A phenylalanine in a loop of 5-deoxy-glucuronate isomerase, from Bacillota, offers its ring to a nanobody, amid a site of prolines, threonines and charged side chains. All structures here come from models, and the effects on binding are predicted from those interfaces rather than measured.

Target sequence: MTRIRQDQLFAYGYNPITTMDEAEQNTMMDFGILRLAKDQVEVDEDPKERAYLLVQGEVSFEWEGNKETARRKSCFDENPWVLHVPQGVKVKITGLAETELCVTKTTNDRSFPTKLYTAEECVSEERGKGTMRETSTRIVRTAFDYSNASYSNLVVGEVIDYPGKWSSYPPHYHPQPEIYFYKFNPENGYGFCELGDEVVKLKNNDTVKILDNVTHPQTTAPGYAMYYVWIIRHLDGNPYITPTFVPEHLWVTEPDAKIWPDKD

Starting nanobody: QVQLVESGGGLVQSGDSLRLSCTASGRTFSELDLGWYRQAPGKRRELVADIDTIGRTKYADSVKGRFTISRDNTKDTVYLQMNSLKPEDTAVYYCNAYYGRLDLFYWGKGTQVTVSS

Predicted complex (target, then binder):
Amino acid sequence: MTRIRQDQLFAYGYNPITTMDEAEQNTMMDFGILRLAKDQVEVDEDPKERAYLLVQGEVSFEWEGNKETARRKSCFDENPWVLHVPQGVKVKITGLAETELCVTKTTNDRSFPTKLYTAEECVSEERGKGTMRETSTRIVRTAFDYSNASYSNLVVGEVIDYPGKWSSYPPHYHPQPEIYFYKFNPENGYGFCELGDEVVKLKNNDTVKILDNVTHPQTTAPGYAMYYVWIIRHLDGNPYITPTFVPEHLWVTEPDAKIWPDKD
Amino acid sequence: QVQLVESGGGLVQSGDSLRLSCTASGRTFSELDLGWYRQAPGKRRELVADIDTIGRTKYADSVKGRFTISRDNTKDTVYLQMNSLKPEDTAVYYCNAYYGRLDLFYWGKGTQVTVSS
């Protein structure tokens, strides 16, 4: 199922959502939510490339003799912290308050240095500003992609879609698998994601798999900001850099585009 | 802010070749994805070819084997070499640039290509 609904609070500990061993609709990623109570400890030695994205709370990361703390009050108002490790690195994660993290894992035999991307490094940028009458202008925060982490098999970032606006637009596709994980502000918010000719309703804590070159434009309801983590799995010999835009809808980016109620 | 200026269009006969050029200014050219689109009267604008920041290319099925896109980052120029032209290739050809970091699209004003039988 490409939309995975989370109807209940996440349990403390690791909550798997996707796995690399799925028979169908396989994203080539283990993705899940790690929820920690204060003083709760999680140790992760899974022999995979891993990314730990702090969604909210306060946490201590320990790896290879290093210890760093990260605090995030809101995934809407503050930029993320992301710990990125190659296989073979033991990570100890201690909750310093009620904490939630996205945890993504994939295969990668390459050796690379562990890096903690700080909120100061994962700056908010406005994408699409000055285009389409701001109907798809949104905040993007990229921890890493091919341009700064070509040794990784992952792209990890976040988007804030403003209330009533579109994201992942103009419509586009790519062969690399992708995962979206959603939050809404306020939490009772909702949105929609197109997956080709079908539309799925989105609610807080939903996950969407983007597979098979499906187009995936999306929008959020008036009054509700939509946050999503976006994670892409590079393919061997074909890393994700930019998507392919559907030509039919690209006209909205033309400088002379006439959008009703523009006059002739 | 990117400005794109196309050149090289004209009237040619079926079977001829033509080379389009598009010069860009305003941003670091090597950070742009470049492409050529075309629009015939009464039709929608369609992709002809594009080339990304690391040199990977894509082509519309109707032009594969006849057209070649290339870029010269030292001249801030993207080219479209059009061989074995057909009357069906008659259109206004538009240069396009995409700056992926900020999701910004830029379009040139176009250059006319007319292929007579």

Numbering is sequential along each chain; residues discussed up to 107 are the binder's, and those from 125 onward are the target's. That phenylalanine is Phe245, initially touched by Tyr98 and Phe105 of the binder's CDR3. The starting nanobody is the first running best.

## Design 1

The predicted outcome of R56T+L102I+F105L for engagement of the target is a large loss. Previously, Arg56 in CDR2 hydrogen-bonds to Asn238 and the Pro239 backbone, Leu102 in CDR3 pairs backbones with Gly128, and Phe105 rests against Pro170, Phe245, Leu250 and Thr253. The new complex cannot be placed reliably. Leucine may underfill the ring's hydrophobic patch, but no replacement can be singled out.

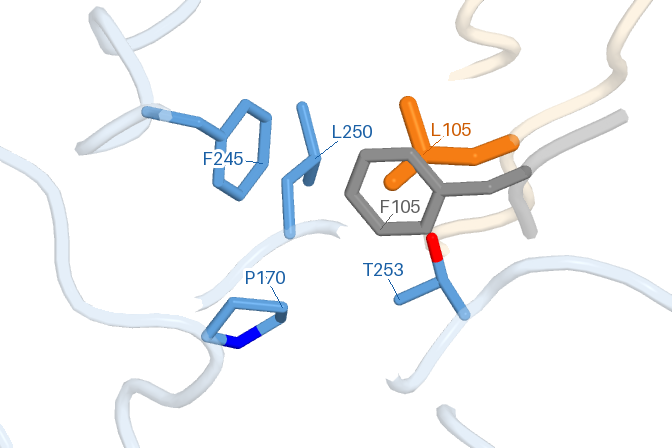
F105L is shown with the old side chain in gray, the new in orange, and target Pro170, Phe245, Leu250 and Thr253 in blue. These views use one predicted model apiece and draw its polar contacts as dashes; the text goes by what most predictions agree on, which may be fewer bonds.

## Design 2

With R56Y+L102R, essentially no effect on affinity is expected. Tyr56 trades arginine's hydrogen bonds for one to the Gly237 backbone and lies against Pro239. Arg102 keeps the Gly128 bond, which needs only main-chain atoms. Neither replacement is kept.

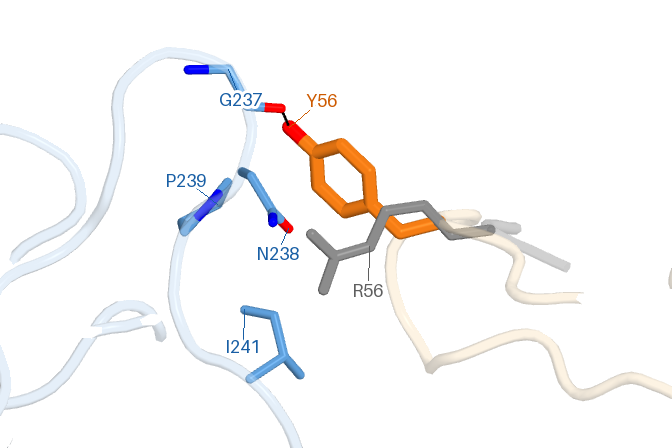
R56Y beside target Gly237, Asn238, Pro239 and Ile241.

## Design 3

Carrying D103G, the modelled complex appears more stable, and this becomes the running best. Asp103 in CDR3 leans on Arg127 and forms a salt bridge with Arg138; glycine only grazes Arg127 and Gly128. The binder also loses the Arg44 salt bridge to Glu248, while the Gly100 backbone gains a hydrogen bond to Arg127. The contacts alone hardly explain the gain; glycine's flexibility may let the loop settle.

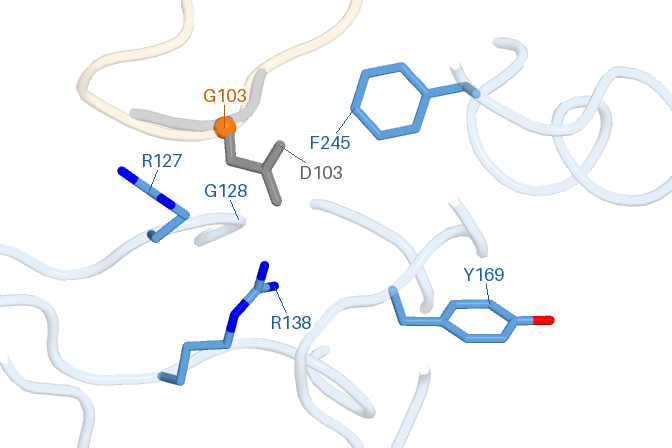
D103G with target Arg127, Gly128, Arg138, Tyr169 and Phe245.

## Design 4

If D50E+I54F+R56F is introduced, the predicted verdict for binding is improvement, and these CDR2 replacements are carried forward. Glu50 reaches and hydrogen-bonds to Thr244, where the shorter aspartate has no steady contact. Phe54 adds Ser147 to isoleucine's contacts with Tyr146 and Ile241. Phe56 gives up arginine's hydrogen bonds but stays against Pro239, and the Arg44 salt bridge returns. Longer reach and aromatic packing plausibly help, though the credit cannot be divided.

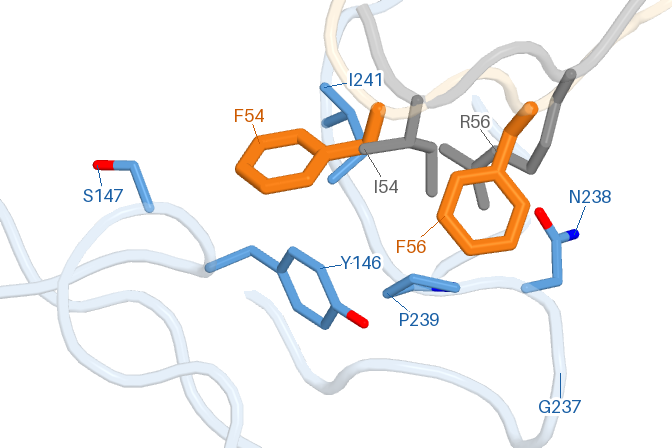
R56F and I54F near target Tyr146, Ser147, Pro239 and Ile241.

## Design 5

For D33L+R101K+L102S, the prediction is weaker binding than the running best, which stands. Leu33 in CDR1 still touches Thr242 but cannot make aspartate's hydrogen bond. Lys101 in CDR3 only brushes Glu125, losing arginine's salt bridge, while Ser102 keeps the Gly128 backbone bond. The lost polar contacts may contribute together.

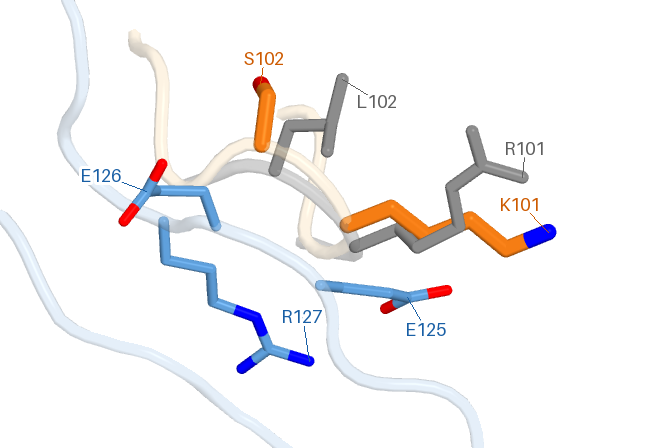
L102S and R101K beside target Glu125, Glu126 and Arg127.

## Design 6

Compared with the running best, the binder carrying F54M+L102I shows a loss of predicted affinity and is set aside. Met54 retains Tyr146 and Ile241 but misses Ser147, perhaps covering less than the flat ring. Ile102 preserves the Gly128 bond, although its branching near the backbone could also carry a cost.

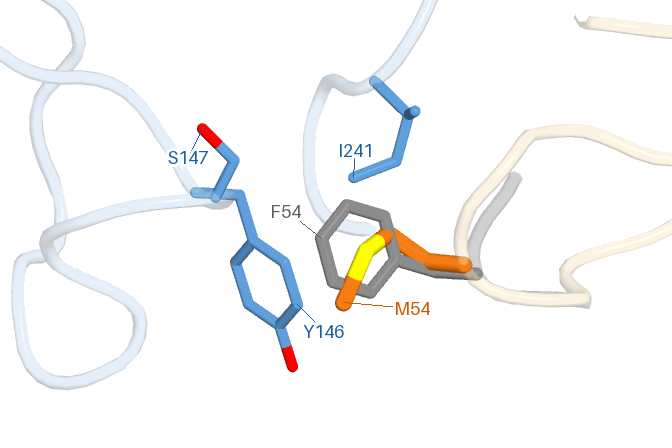
F54M against target Tyr146, Ser147 and Ile241.

## Design 7

The computed outcome of F56Y+R101V+L102S is a large loss of engagement, so none is kept. Tyr56 sits on Pro239 as phenylalanine does, and Ser102 holds the Gly128 bond. Short, uncharged Val101 cannot replace arginine's salt bridge to Glu125, making it the likeliest cause, though it is not tested alone.

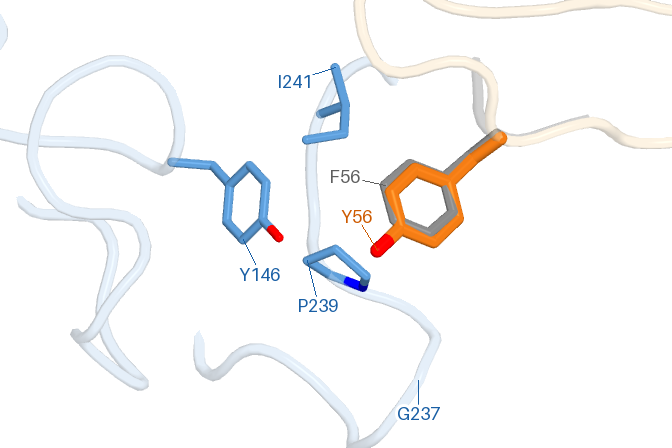
F56Y near target Tyr146, Gly237, Pro239 and Ile241.

## Design 8

The expected effect of G103P on affinity is strongly detrimental, and glycine stays. Proline presses against Arg127 and Gly128, which glycine only grazes. Elsewhere, however, binder Asp33 loses its hydrogen bond to Thr242, Tyr37 leaves Leu250, and Arg45 loses its salt bridge to Glu254. A stiffened CDR3 may shift the whole nanobody, so closer local contact need not help.

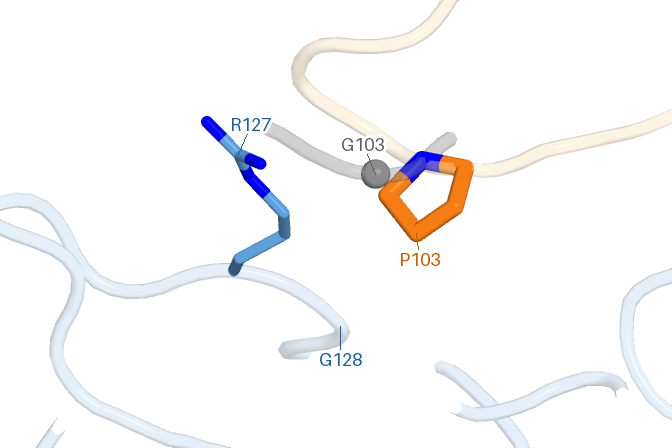
G103P beside target Arg127 and Gly128.

## Design 9

Carrying D33N+R101K, the complex is predicted to be more stable and becomes the running best. Asn33 rests on Thr242 without aspartate's hydrogen bond, and Lys101 keeps arginine's packing and salt bridge with Glu125. No new contact explains the gain. Since the same lysine misses this bridge in design 5, its placement apparently depends on the accompanying replacements.

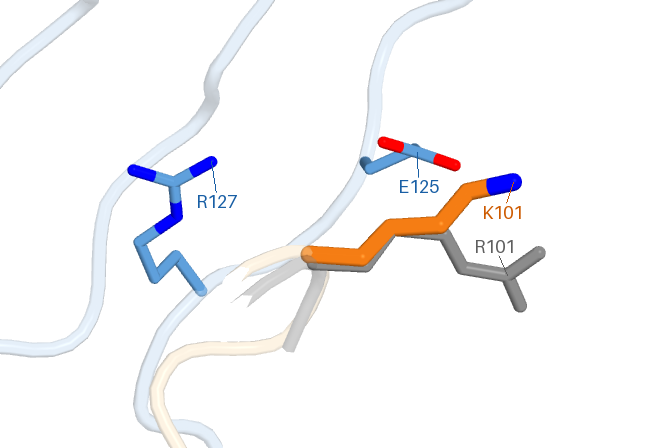
R101K with target Glu125 and Arg127.

## Design 10

If Y98T+G103T is introduced, the computed verdict is severe impairment, and the running best stands. Thr98 loses tyrosine's contact with Phe245 and finds no steady substitute. Thr103 leans on Arg127, but the hydrogen bonds from Gly100 to Arg127 and framework Trp107 to Thr253 disappear. Both the missing ring and a less flexible loop could be responsible.

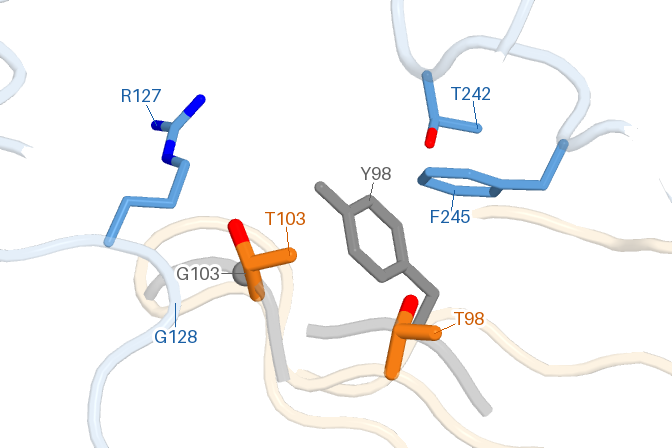
G103T and Y98T with target Arg127, Gly128, Thr242 and Phe245.

## Design 11

For E50Q+F56S, predicted binding is weakened, and neither is retained. Gln50 only skims Thr244, losing glutamate's hydrogen bond, perhaps because an amide is a weaker acceptor than a carboxylate. Ser56 seems too small to cover Pro239 as phenylalanine does.

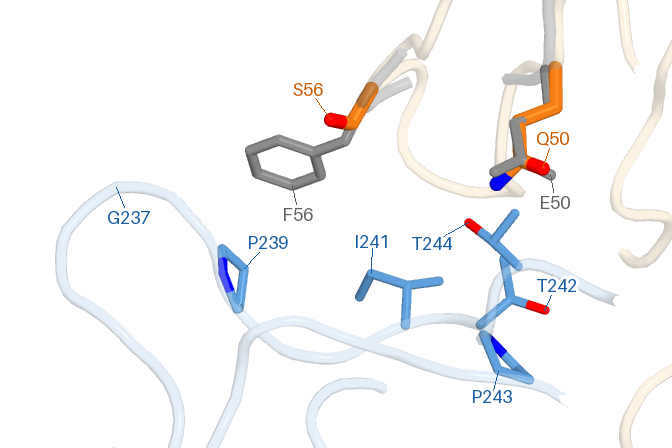
E50Q and F56S along the target stretch from Gly237 to Thr244.

## Design 12

Compared with the running best, F54Y shows about the same predicted affinity and is not adopted. Tyrosine keeps Tyr146 and Ile241 but drops Ser147, and its hydroxyl gains no bond. Ring shape may therefore matter more than the Ser147 contact, which methionine also lacks.

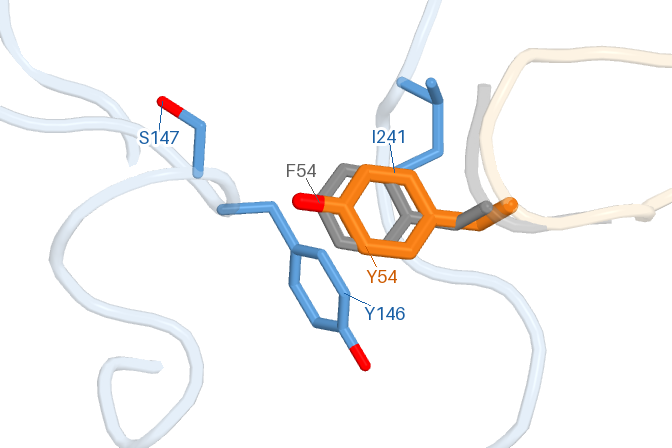
F54Y against target Tyr146, Ser147 and Ile241.

## Design 13

The modelled outcome of G100P+K101Q is a large loss of engagement, and both are discarded. Pro100 retains the backbone hydrogen bond to Arg127, while Gln101 exchanges lysine's salt bridge to Glu125 for a neutral hydrogen bond. Losing the charge probably hurts, echoing design 7, but proline may also strain CDR3.

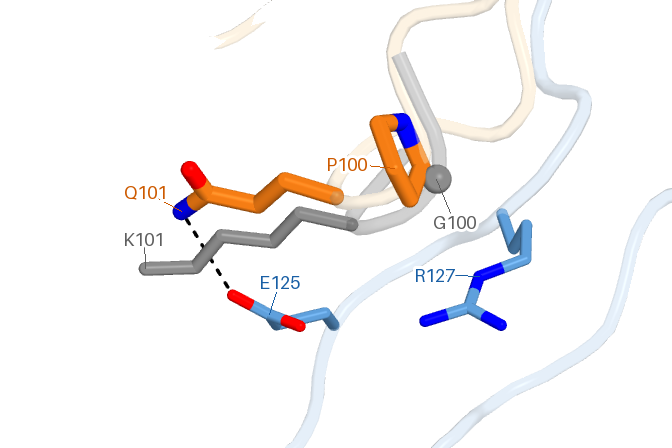
K101Q and G100P beside target Glu125 and Arg127.

## Design 14

With G100R, little or no effect on affinity is expected, so glycine remains. Arginine keeps the backbone bond to Arg127 and adds a salt bridge to Asp145, a hydrogen bond to the Ile241 backbone and contact with Thr242. It also brings positive charge close to Arg127, which may cancel those gains.

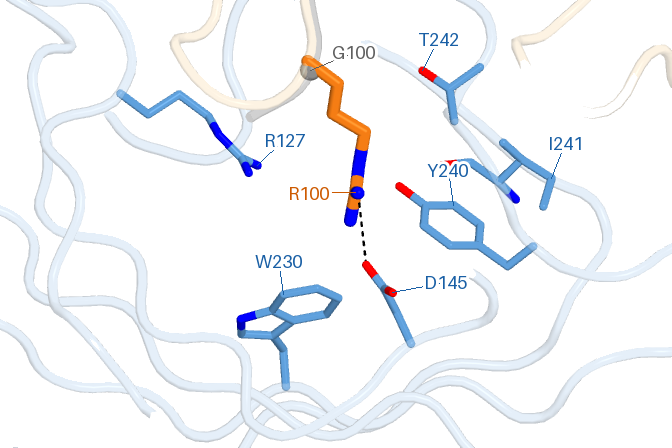
G100R among target Arg127, Asp145, Ile241 and Thr242.

## What the target favors

The overall best is design 9, carrying D33N+D50E+I54F+R56F+R101K+D103G. Its interface is modelled with confidence, and it is predicted to bind far better than the starting nanobody.

Final sequence: QVQLVESGGGLVQSGDSLRLSCTASGRTFSELNLGWYRQAPGKRRELVAEIDTFGFTKYADSVKGRFTISRDNTKDTVYLQMNSLKPEDTAVYYCNAYYGKLGLFYWGKGTQVTVSS

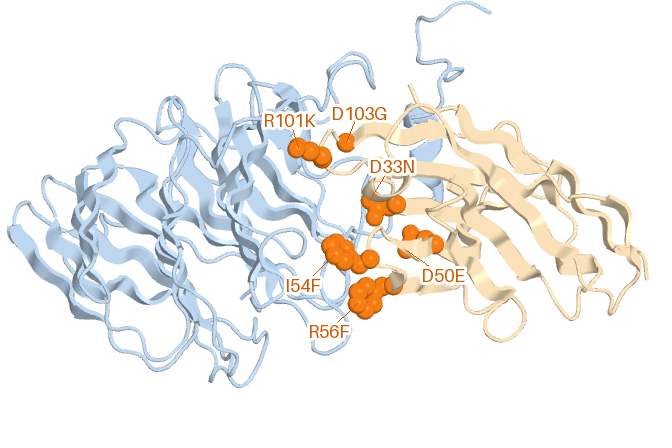
The final complex, with the target pale blue, the binder pale orange and the replaced side chains as orange spheres.

The predictions favor aromatic binder side chains over the target's nonpolar surfaces: Tyr98 and Phe105 at Phe245, phenylalanine or tyrosine at 54 against Tyr146 and Ile241, and Phe56 on Pro239. They also favor a positive charge at 101 for Glu125, glutamate at 50 for Thr244, asparagine at 33 beside Thr242, and glycine at 103. Much of this evidence comes from combined replacements.

The framework contributes too, although it is never varied: Tyr37 and Trp107 cover Leu250, while Arg44 and Arg45 pair with Glu248 and Glu254. Positions 100 and 102 bind through their backbones. On these predictions, avoid proline at 103 and probably at 100, neutral residues at 101, and smaller side chains in place of the aromatic rings.